# A nanobody against a helical surface of a Paraburkholderia protein

This site posed a problem of mixed chemistry: aromatic and methionine side chains lay among acids and lysines, so a binder had to cover oily surface without stranding charges away from water. The target was a cytoplasmic protein from Paraburkholderia lacunae, possibly a single domain of it, and the binder was a nanobody. All structures and changes in binding were computational predictions, and none was confirmed by measurement.

Target sequence: MIEDRDLALEVSNRMLKINASIDDSIIFVQQHCSVEEIERFKMAMGEVMYKVFEEALIPIYKKHPDLVPKGQRVSGIND

Starting nanobody: QVQLVESGGGSAQPGGSLRLSCAVSGSISNLVMLGWFRQAPGKQRELVARIFSGSGEINYADSVKGRFTISRDNGWNTVYLQSNSLKPEDSAVYYCNVAILSDKGFLFDLYWGQGTQVTVSS

Residues are numbered sequentially along each chain, without an antibody scheme. At the start, the binder's V32, M33, F52, A99 and F108 surrounded the target's Y50, while its R50 and E57 formed salt bridges with the target's E54 and K51. At each step, a script made one or two substitutions in the template, the best design so far, and the result was compared with that template.

## CDR3 and the helical face

In step 1, L110→W in CDR3 left predicted binding about the same. Leucine had rested against the target's F53, and the larger indole also reached Y50. The extra aromatic contact brought no clear benefit, so the starting design remained the template.

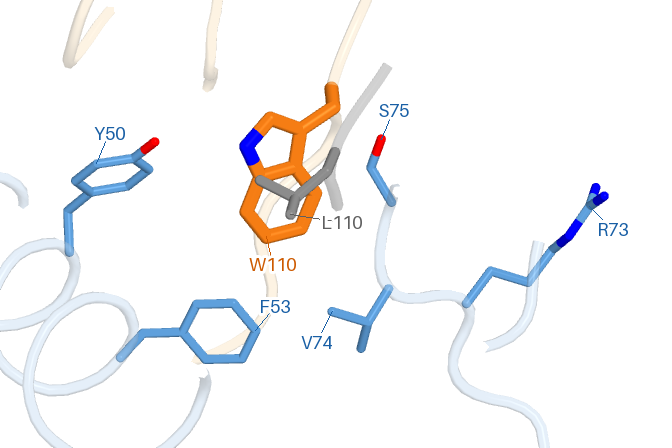
L110→W near the target's Y50 and F53, with the old side chain in gray, the new one in orange and target residues in blue. Throughout, dashed lines are the polar contacts of just the one model drawn; only those that persist from model to model count as bonds in the text.

Step 2 combined A99→G and F106→Y in CDR3 and underperformed in silico. Alanine had touched the target's Y50, and phenylalanine had grazed its L16. The variant could not be placed reliably on the target, so its contacts were unknown. Glycine removes a methyl group and loosens a backbone, a plausible cost, but neither substitution was isolated.

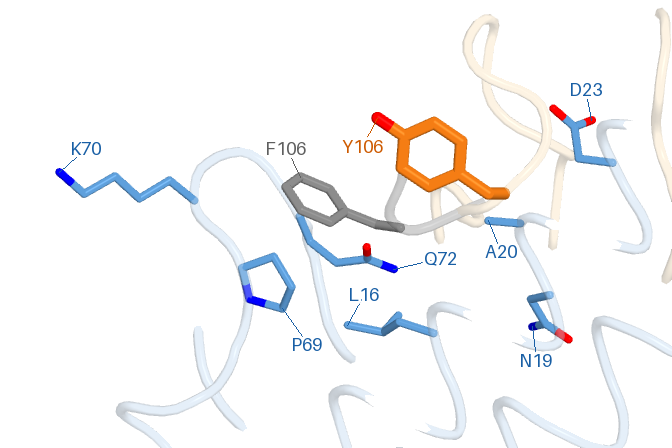
F106→Y, with the variant laid onto the earlier design's pose, near the target's L16, N19, A20 and D23.

Step 3, L101→Q, produced a predicted gain and became the template. Leucine had lain against the target's M49, whereas glutamine only brushed G46 and M49. Elsewhere, the binder's F106 met the target's A20, and its D109 lay against R73 and hydrogen-bonded to that residue's backbone. CDR1 gave up contacts with the target's K42 and G46. The benefit may have come from CDR3 settling differently, since glutamine itself touched so little.

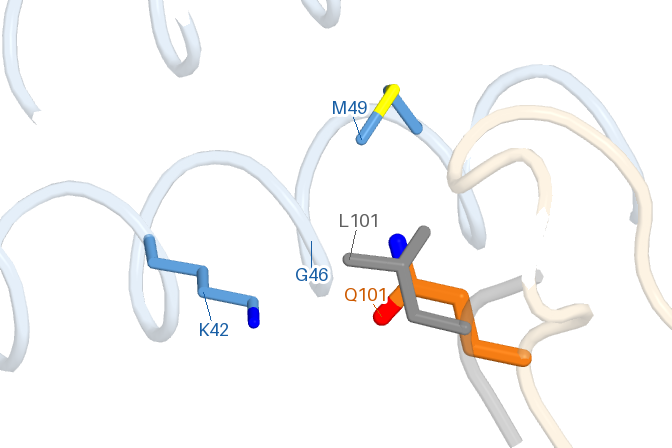
L101→Q beside the target's K42, G46 and M49.

## The charged edge and the target's loop

With E57→P in CDR2, step 4 was predicted to bind worse. Glutamate had sat close to the target's like-charged E47 but formed a salt bridge with K51, and proline merely grazed E47. The binder's R50 now lay near the positive K51, and its V32, F52 and G54 lost contacts. The acid probably helped balance this charged cluster, although proline's rigid backbone may also have hurt.

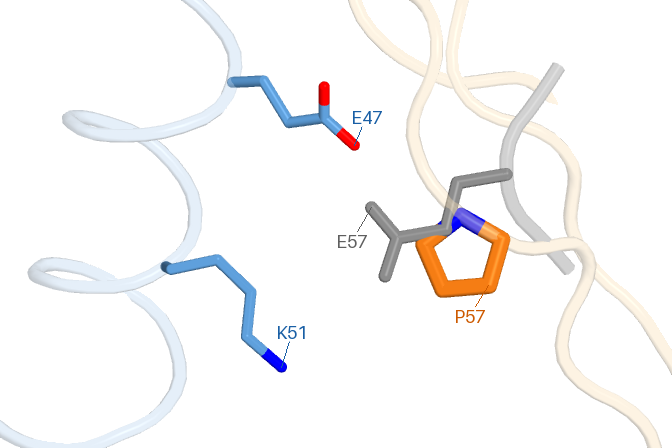
E57→P beside the target's E47 and K51.

Step 5 introduced L110→E, a predicted loss. In this template, leucine touched the target's V74, and its backbone hydrogen-bonded to the backbones of R73 and S75. Glutamate instead hydrogen-bonded to the target's Y50 and approached the negative E54, while the binder's D109 and Y111 let go of R73. Charge repulsion and release of the target's loop were both plausible costs in this setting.

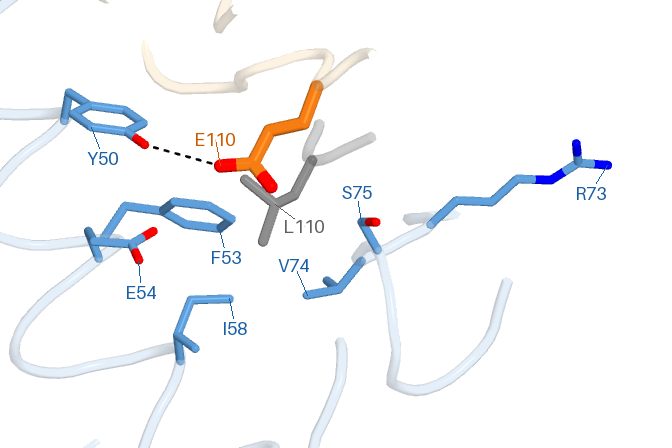
L110→E among the target's Y50, E54, R73, V74 and S75.

Next door, Y111→K underperformed in silico in step 6. The tyrosine ring had lain against the target's R73, but lysine found no lasting partner, and the binder's D109 and L110 also lost hold of R73. An aromatic face suits arginine's flat guanidinium group, whereas another positive charge would tend to repel it.

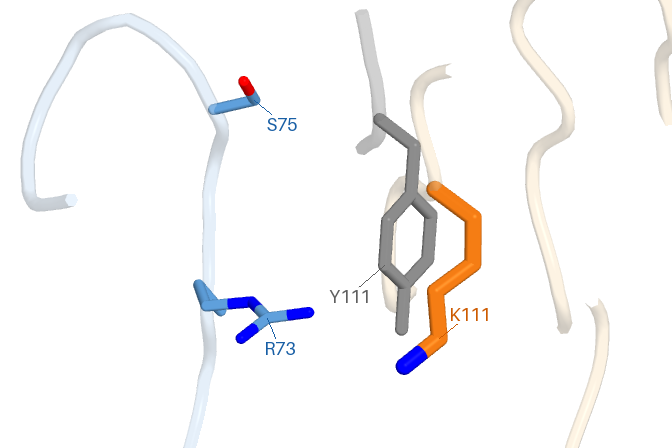
Y111→K near the target's R73 and S75.

Step 7 paired F52→Y in CDR2 with L110→M and was predicted to bind worse. Tyrosine kept phenylalanine's contacts with the target's E47, Y50 and K51. Methionine left the target's loop for Y50 and F53, and the neighboring contacts with R73 disappeared. That made position 110 the likelier cause, without proving it.

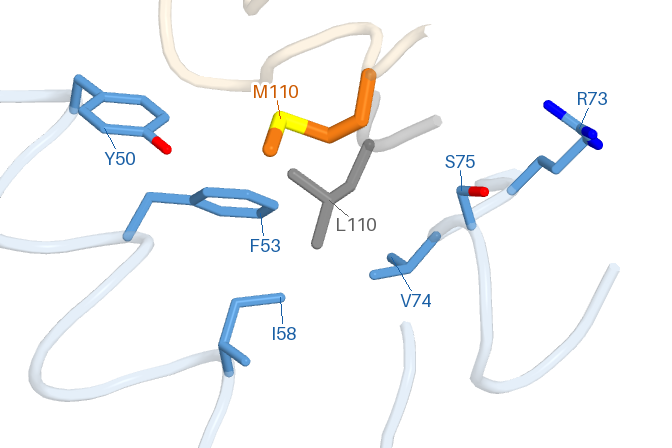
L110→M among the target's Y50, F53, R73, V74 and S75.

A predicted loss also followed L110→A in step 8. Alanine preserved the backbone hydrogen bonds to the target's R73 and S75 but no longer reached V74. In this template, leucine's nonpolar bulk apparently contributed something beyond the backbone pairing.

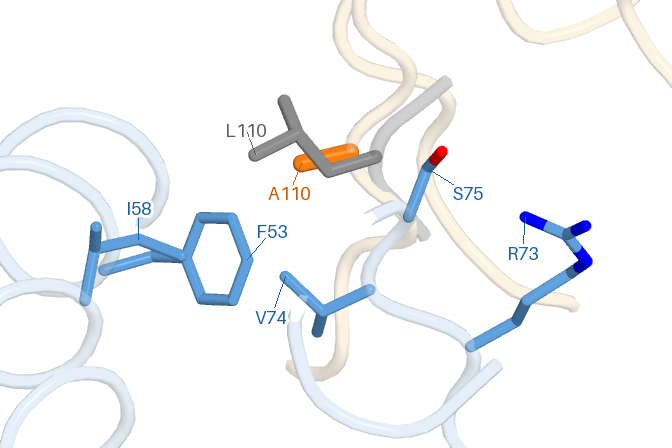
L110→A beside the target's R73, V74 and S75.

Step 9 made F108→R and Y111→L and was predicted to bind far worse. Phenylalanine had nestled among the target's M49, Y50 and F53, with a backbone hydrogen bond to Q72, and tyrosine had covered R73. No dependable model of the new complex emerged. Burying arginine in such an oily patch should be costly, though the loss of Y111 may have shared the blame. The template remained the design from step 3.

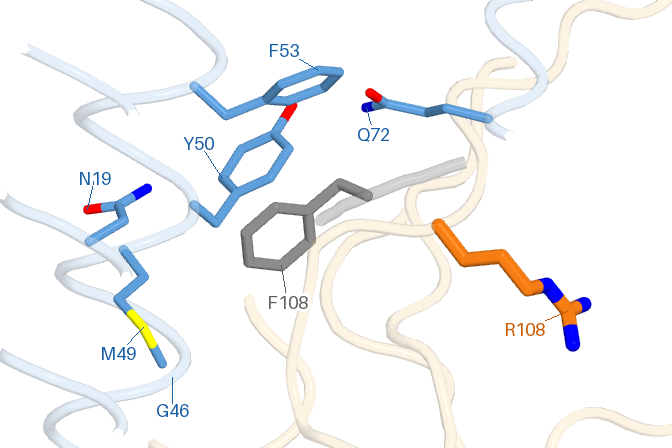
F108→R, with the variant laid onto the earlier design's pose, near the target's M49, Y50, F53 and Q72.

## CDR2 and the middle of CDR3

In step 10, F52→Y with D109→E made no appreciable difference in silico and was not kept. Tyrosine retained the ring's contacts and added a hydrogen bond to the target's E54. Glutamate still touched the target's R73 but lost aspartate's hydrogen bond to its backbone. The effects may have canceled, or both may have been small.

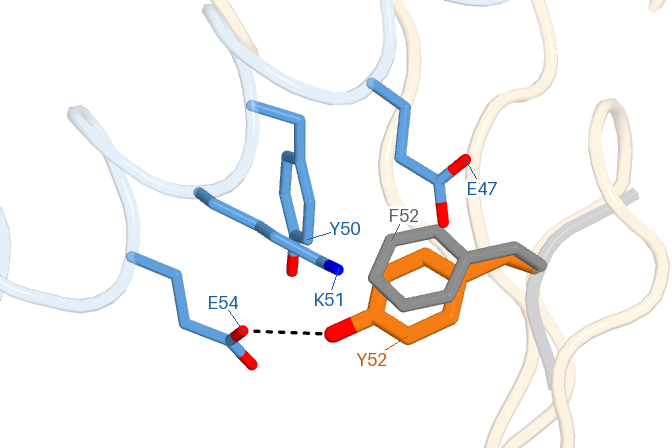
F52→Y among the target's E47, Y50, K51 and E54.

G54→L and L107→H together gave a predicted loss in step 11. Leucine at 54 reached the target's M43 but gave up glycine's backbone hydrogen bond to E47. At 107, leucine had rested on the target's Q72, while histidine hydrogen-bonded to it and touched L16 and P69. The new contacts did not pay off, perhaps because the CDR2 turn needed glycine's flexibility.

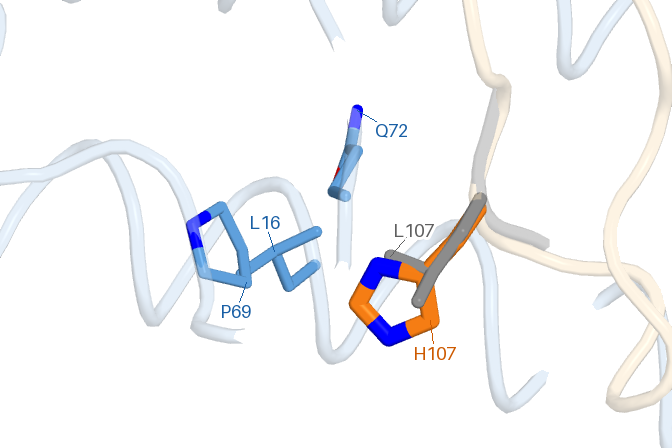
L107→H near the target's L16, P69 and Q72.

Step 12, S53→T with F106→Y, outperformed the template in silico and replaced it. Serine had grazed the target's E47, and threonine made no persistent contact. Tyrosine kept phenylalanine's contacts with the target's N19 and A20 and extended to D23. Either that reach or a subtle reshaping of CDR2 could have helped. The result also suggested that A99→G had been the liability in step 2, although the templates differed.

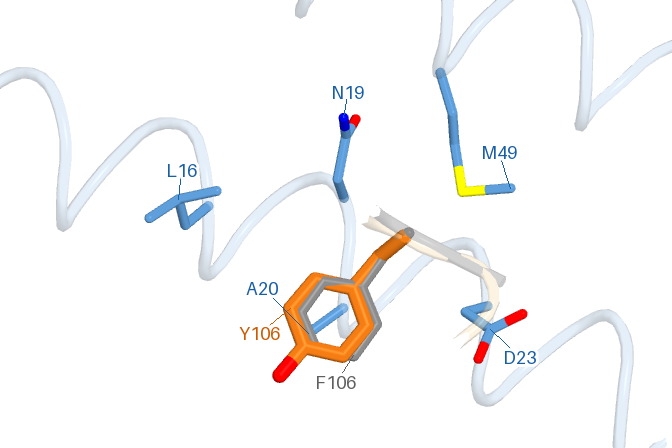
F106→Y beside the target's N19, A20 and D23.

## Around the target's Y50 and the start of CDR1

Step 13 combined A99→I with L110→E and was predicted to bind better, so both were carried forward. Isoleucine, like alanine, touched the target's Y50, but offered more nonpolar surface. Glutamate traded leucine's loop contacts for a hydrogen bond to the backbone of the target's S75, without the approach to E54 seen in step 5.

The binder's N30 and V32 regained the target's K42 and G46, and its Q101 hydrogen-bonded to D23. Meanwhile its M33 left Y50 and its D109 left R73. Since L110→E alone had been a predicted loss, isoleucine may have favored a seating that depended less on the target's loop, though it was never tested alone.

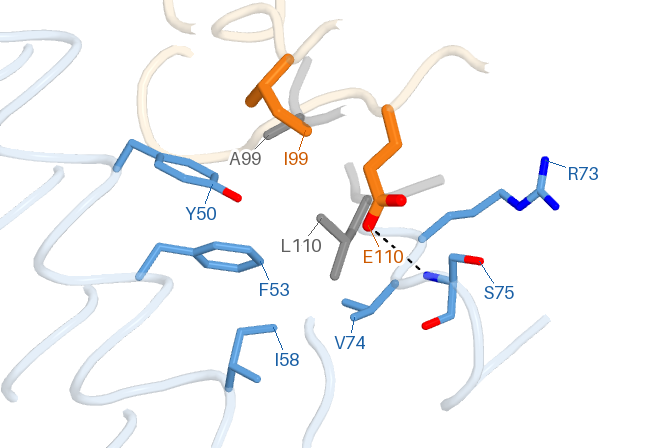
L110→E and A99→I near the target's Y50, F53, V74 and S75.

M33→L in CDR1, step 14, brought a predicted gain and became the template. Methionine had lost steady contact with the target, and leucine restored the contact with Y50. A branched, less flexible side chain may have fitted better against that ring. The binder's E110 lost its hydrogen bond to the target's S75, which suggested that this bond was dispensable.

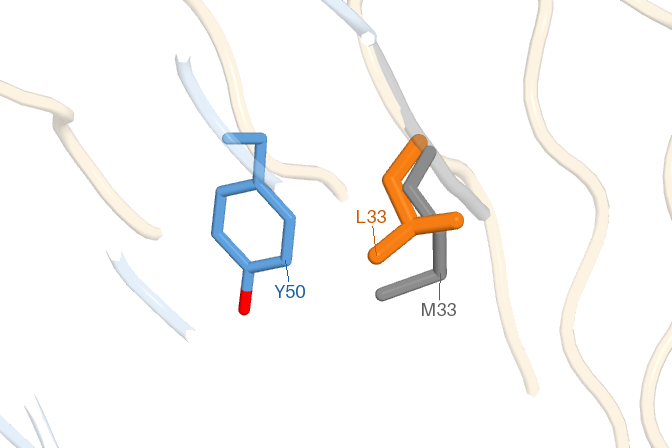
M33→L beside the target's Y50.

Step 15 made S29→R and I100→Q, outperformed the template in silico and took its place. Arginine kept serine's backbone hydrogen bond to the target's K42, and neither residue at 100 had a steady partner. The contacts did not explain the improvement.

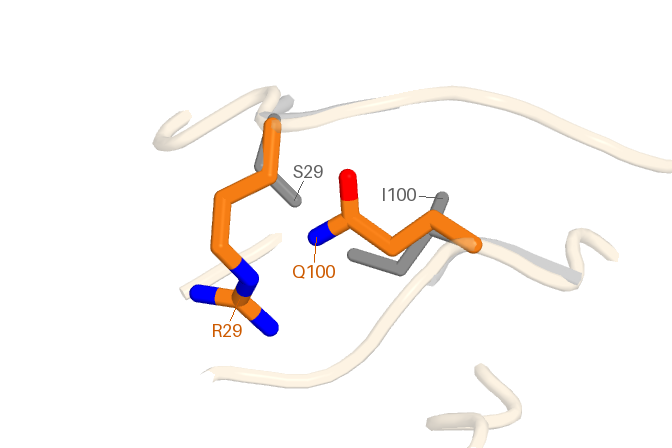
S29→R and I100→Q, with no target residue close enough to be drawn.

## The rim of the site

Step 16 reverted Y106→F, with essentially no predicted change, and tyrosine stayed. Phenylalanine still covered the target's N19 and A20 but no longer touched L16. The hydroxyl therefore seemed to matter little here, a reason for caution in crediting it with the outcome of step 12.

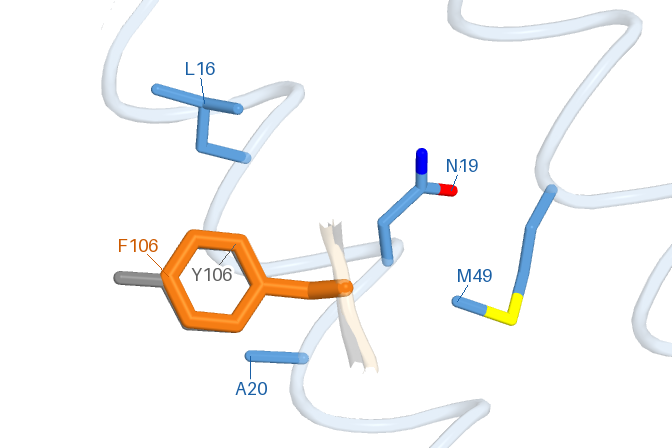
Y106→F near the target's L16, N19 and A20.

With V32→A and L107→R, step 17 suffered a large predicted loss. Valine had touched the target's G46 and Y50, and alanine held neither. Leucine had rested on the target's P69 and Q72, whereas arginine only skimmed these and the like-charged K70. The binder's R29 and N30 also lost hydrogen bonds to K42, as did its G54 to E47. Stripping nonpolar contact from two places probably loosened the whole fit, but their shares could not be separated.

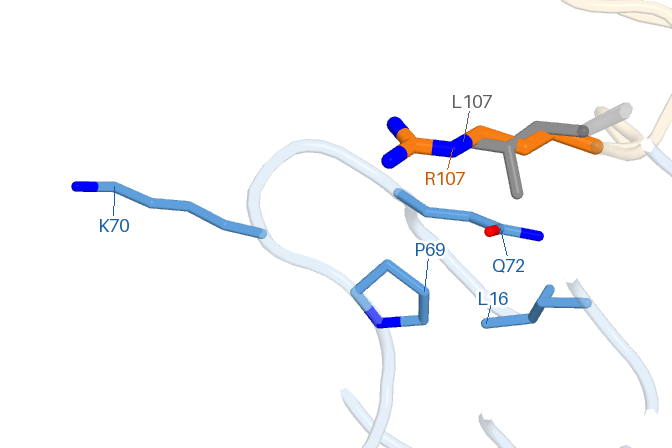
L107→R near the target's P69, K70 and Q72.

Step 18, R29→S with Y106→H, underperformed in silico. Serine lacked arginine's backbone hydrogen bond to the target's K42, although it had made that bond in an earlier template. Histidine kept the target's N19 and A20 but lost L16, and the binder's G54 and Q101 lost contacts with E47 and M49. Phenylalanine had given up L16 without penalty, so histidine's smaller, more polar ring or the missing arginine seemed likelier causes.

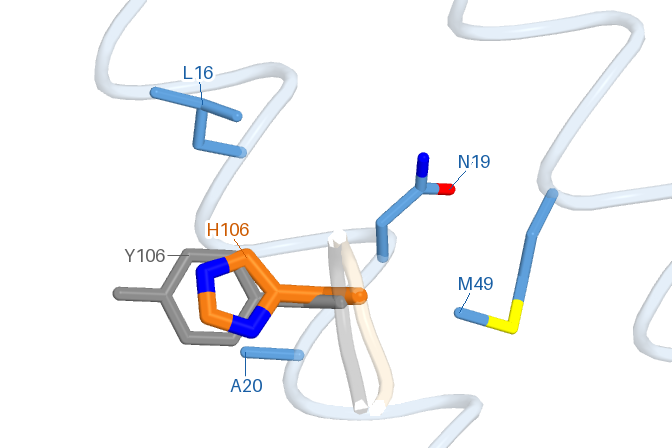
Y106→H near the target's L16, N19 and A20.

In step 19, N30→Y with S55→L was predicted to bind far worse. Tyrosine still touched the target's K42 but lost asparagine's hydrogen bond to its backbone. Leucine lay against the target's A44 and E47 and kept the backbone bond to E47, but could not replace serine's side-chain bond. The binder's R29 and Q101 also lost K42 and M49. Bulk seemed a poor exchange for small hydrogen-bonding groups, at one or both positions.

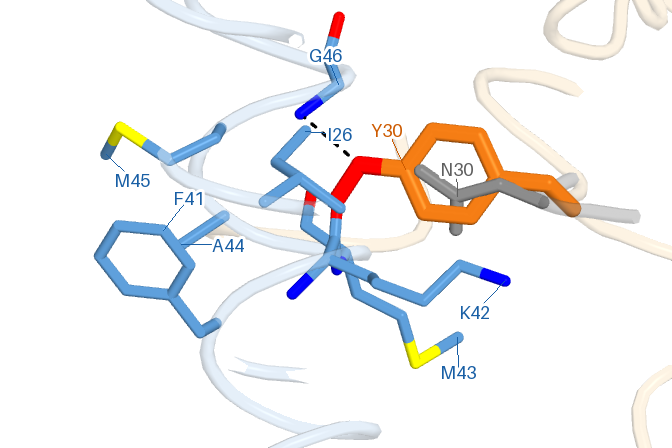
N30→Y near the target's K42, M43 and G46.

## The whole interface

The best design came from step 15 and carried S29→R, M33→L, S53→T, A99→I, I100→Q, L101→Q, F106→Y and L110→E. It was predicted to bind far better than the starting nanobody, with a confidently modelled interface.

Final nanobody: QVQLVESGGGSAQPGGSLRLSCAVSGSIRNLVLLGWFRQAPGKQRELVARIFTGSGEINYADSVKGRFTISRDNGWNTVYLQSNSLKPEDSAVYYCNVIQQSDKGYLFDEYWGQGTQVTVSS

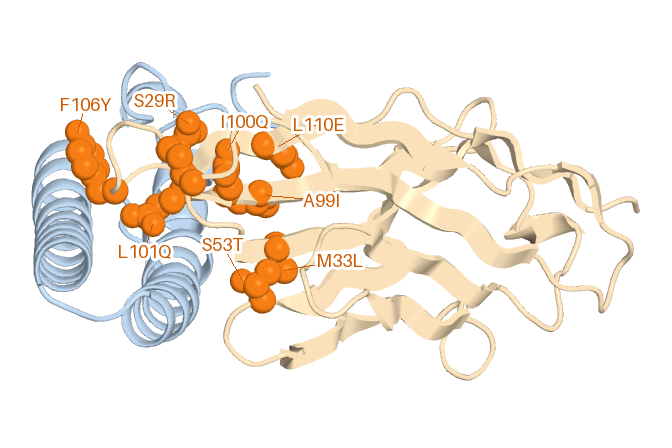
The final complex, with the target in pale blue, the binder in pale orange and side chains that differ from the start as orange spheres.

The predictions favored a nonpolar collar around the target's Y50: branched side chains at binder positions 32, 33 and 99, an aromatic ring at 52, and F108, which also covered the target's M49 and F53. Toward the rim, they favored phenylalanine or tyrosine at 106 over the target's N19 and A20, and leucine at 107 against its P69 and Q72.

Polar partners suited the edges. The binder's N30 held the target's K42 backbone, its G54 and S55 held E47, and its Q101 reached D23. Its R50 and E57 paired with the target's E54 and K51. Position 110 depended on context, with leucine preferred while it lay against the target's loop and glutamate accepted alongside I99.

The predictions argued against shrinking positions 32 or 99, placing positive charges at 107, 108 or 111, putting proline at 57, and replacing the small residues at 30, 54 or 55 with bulky ones. Many of these lessons came from paired substitutions, so they were less certain for any single position.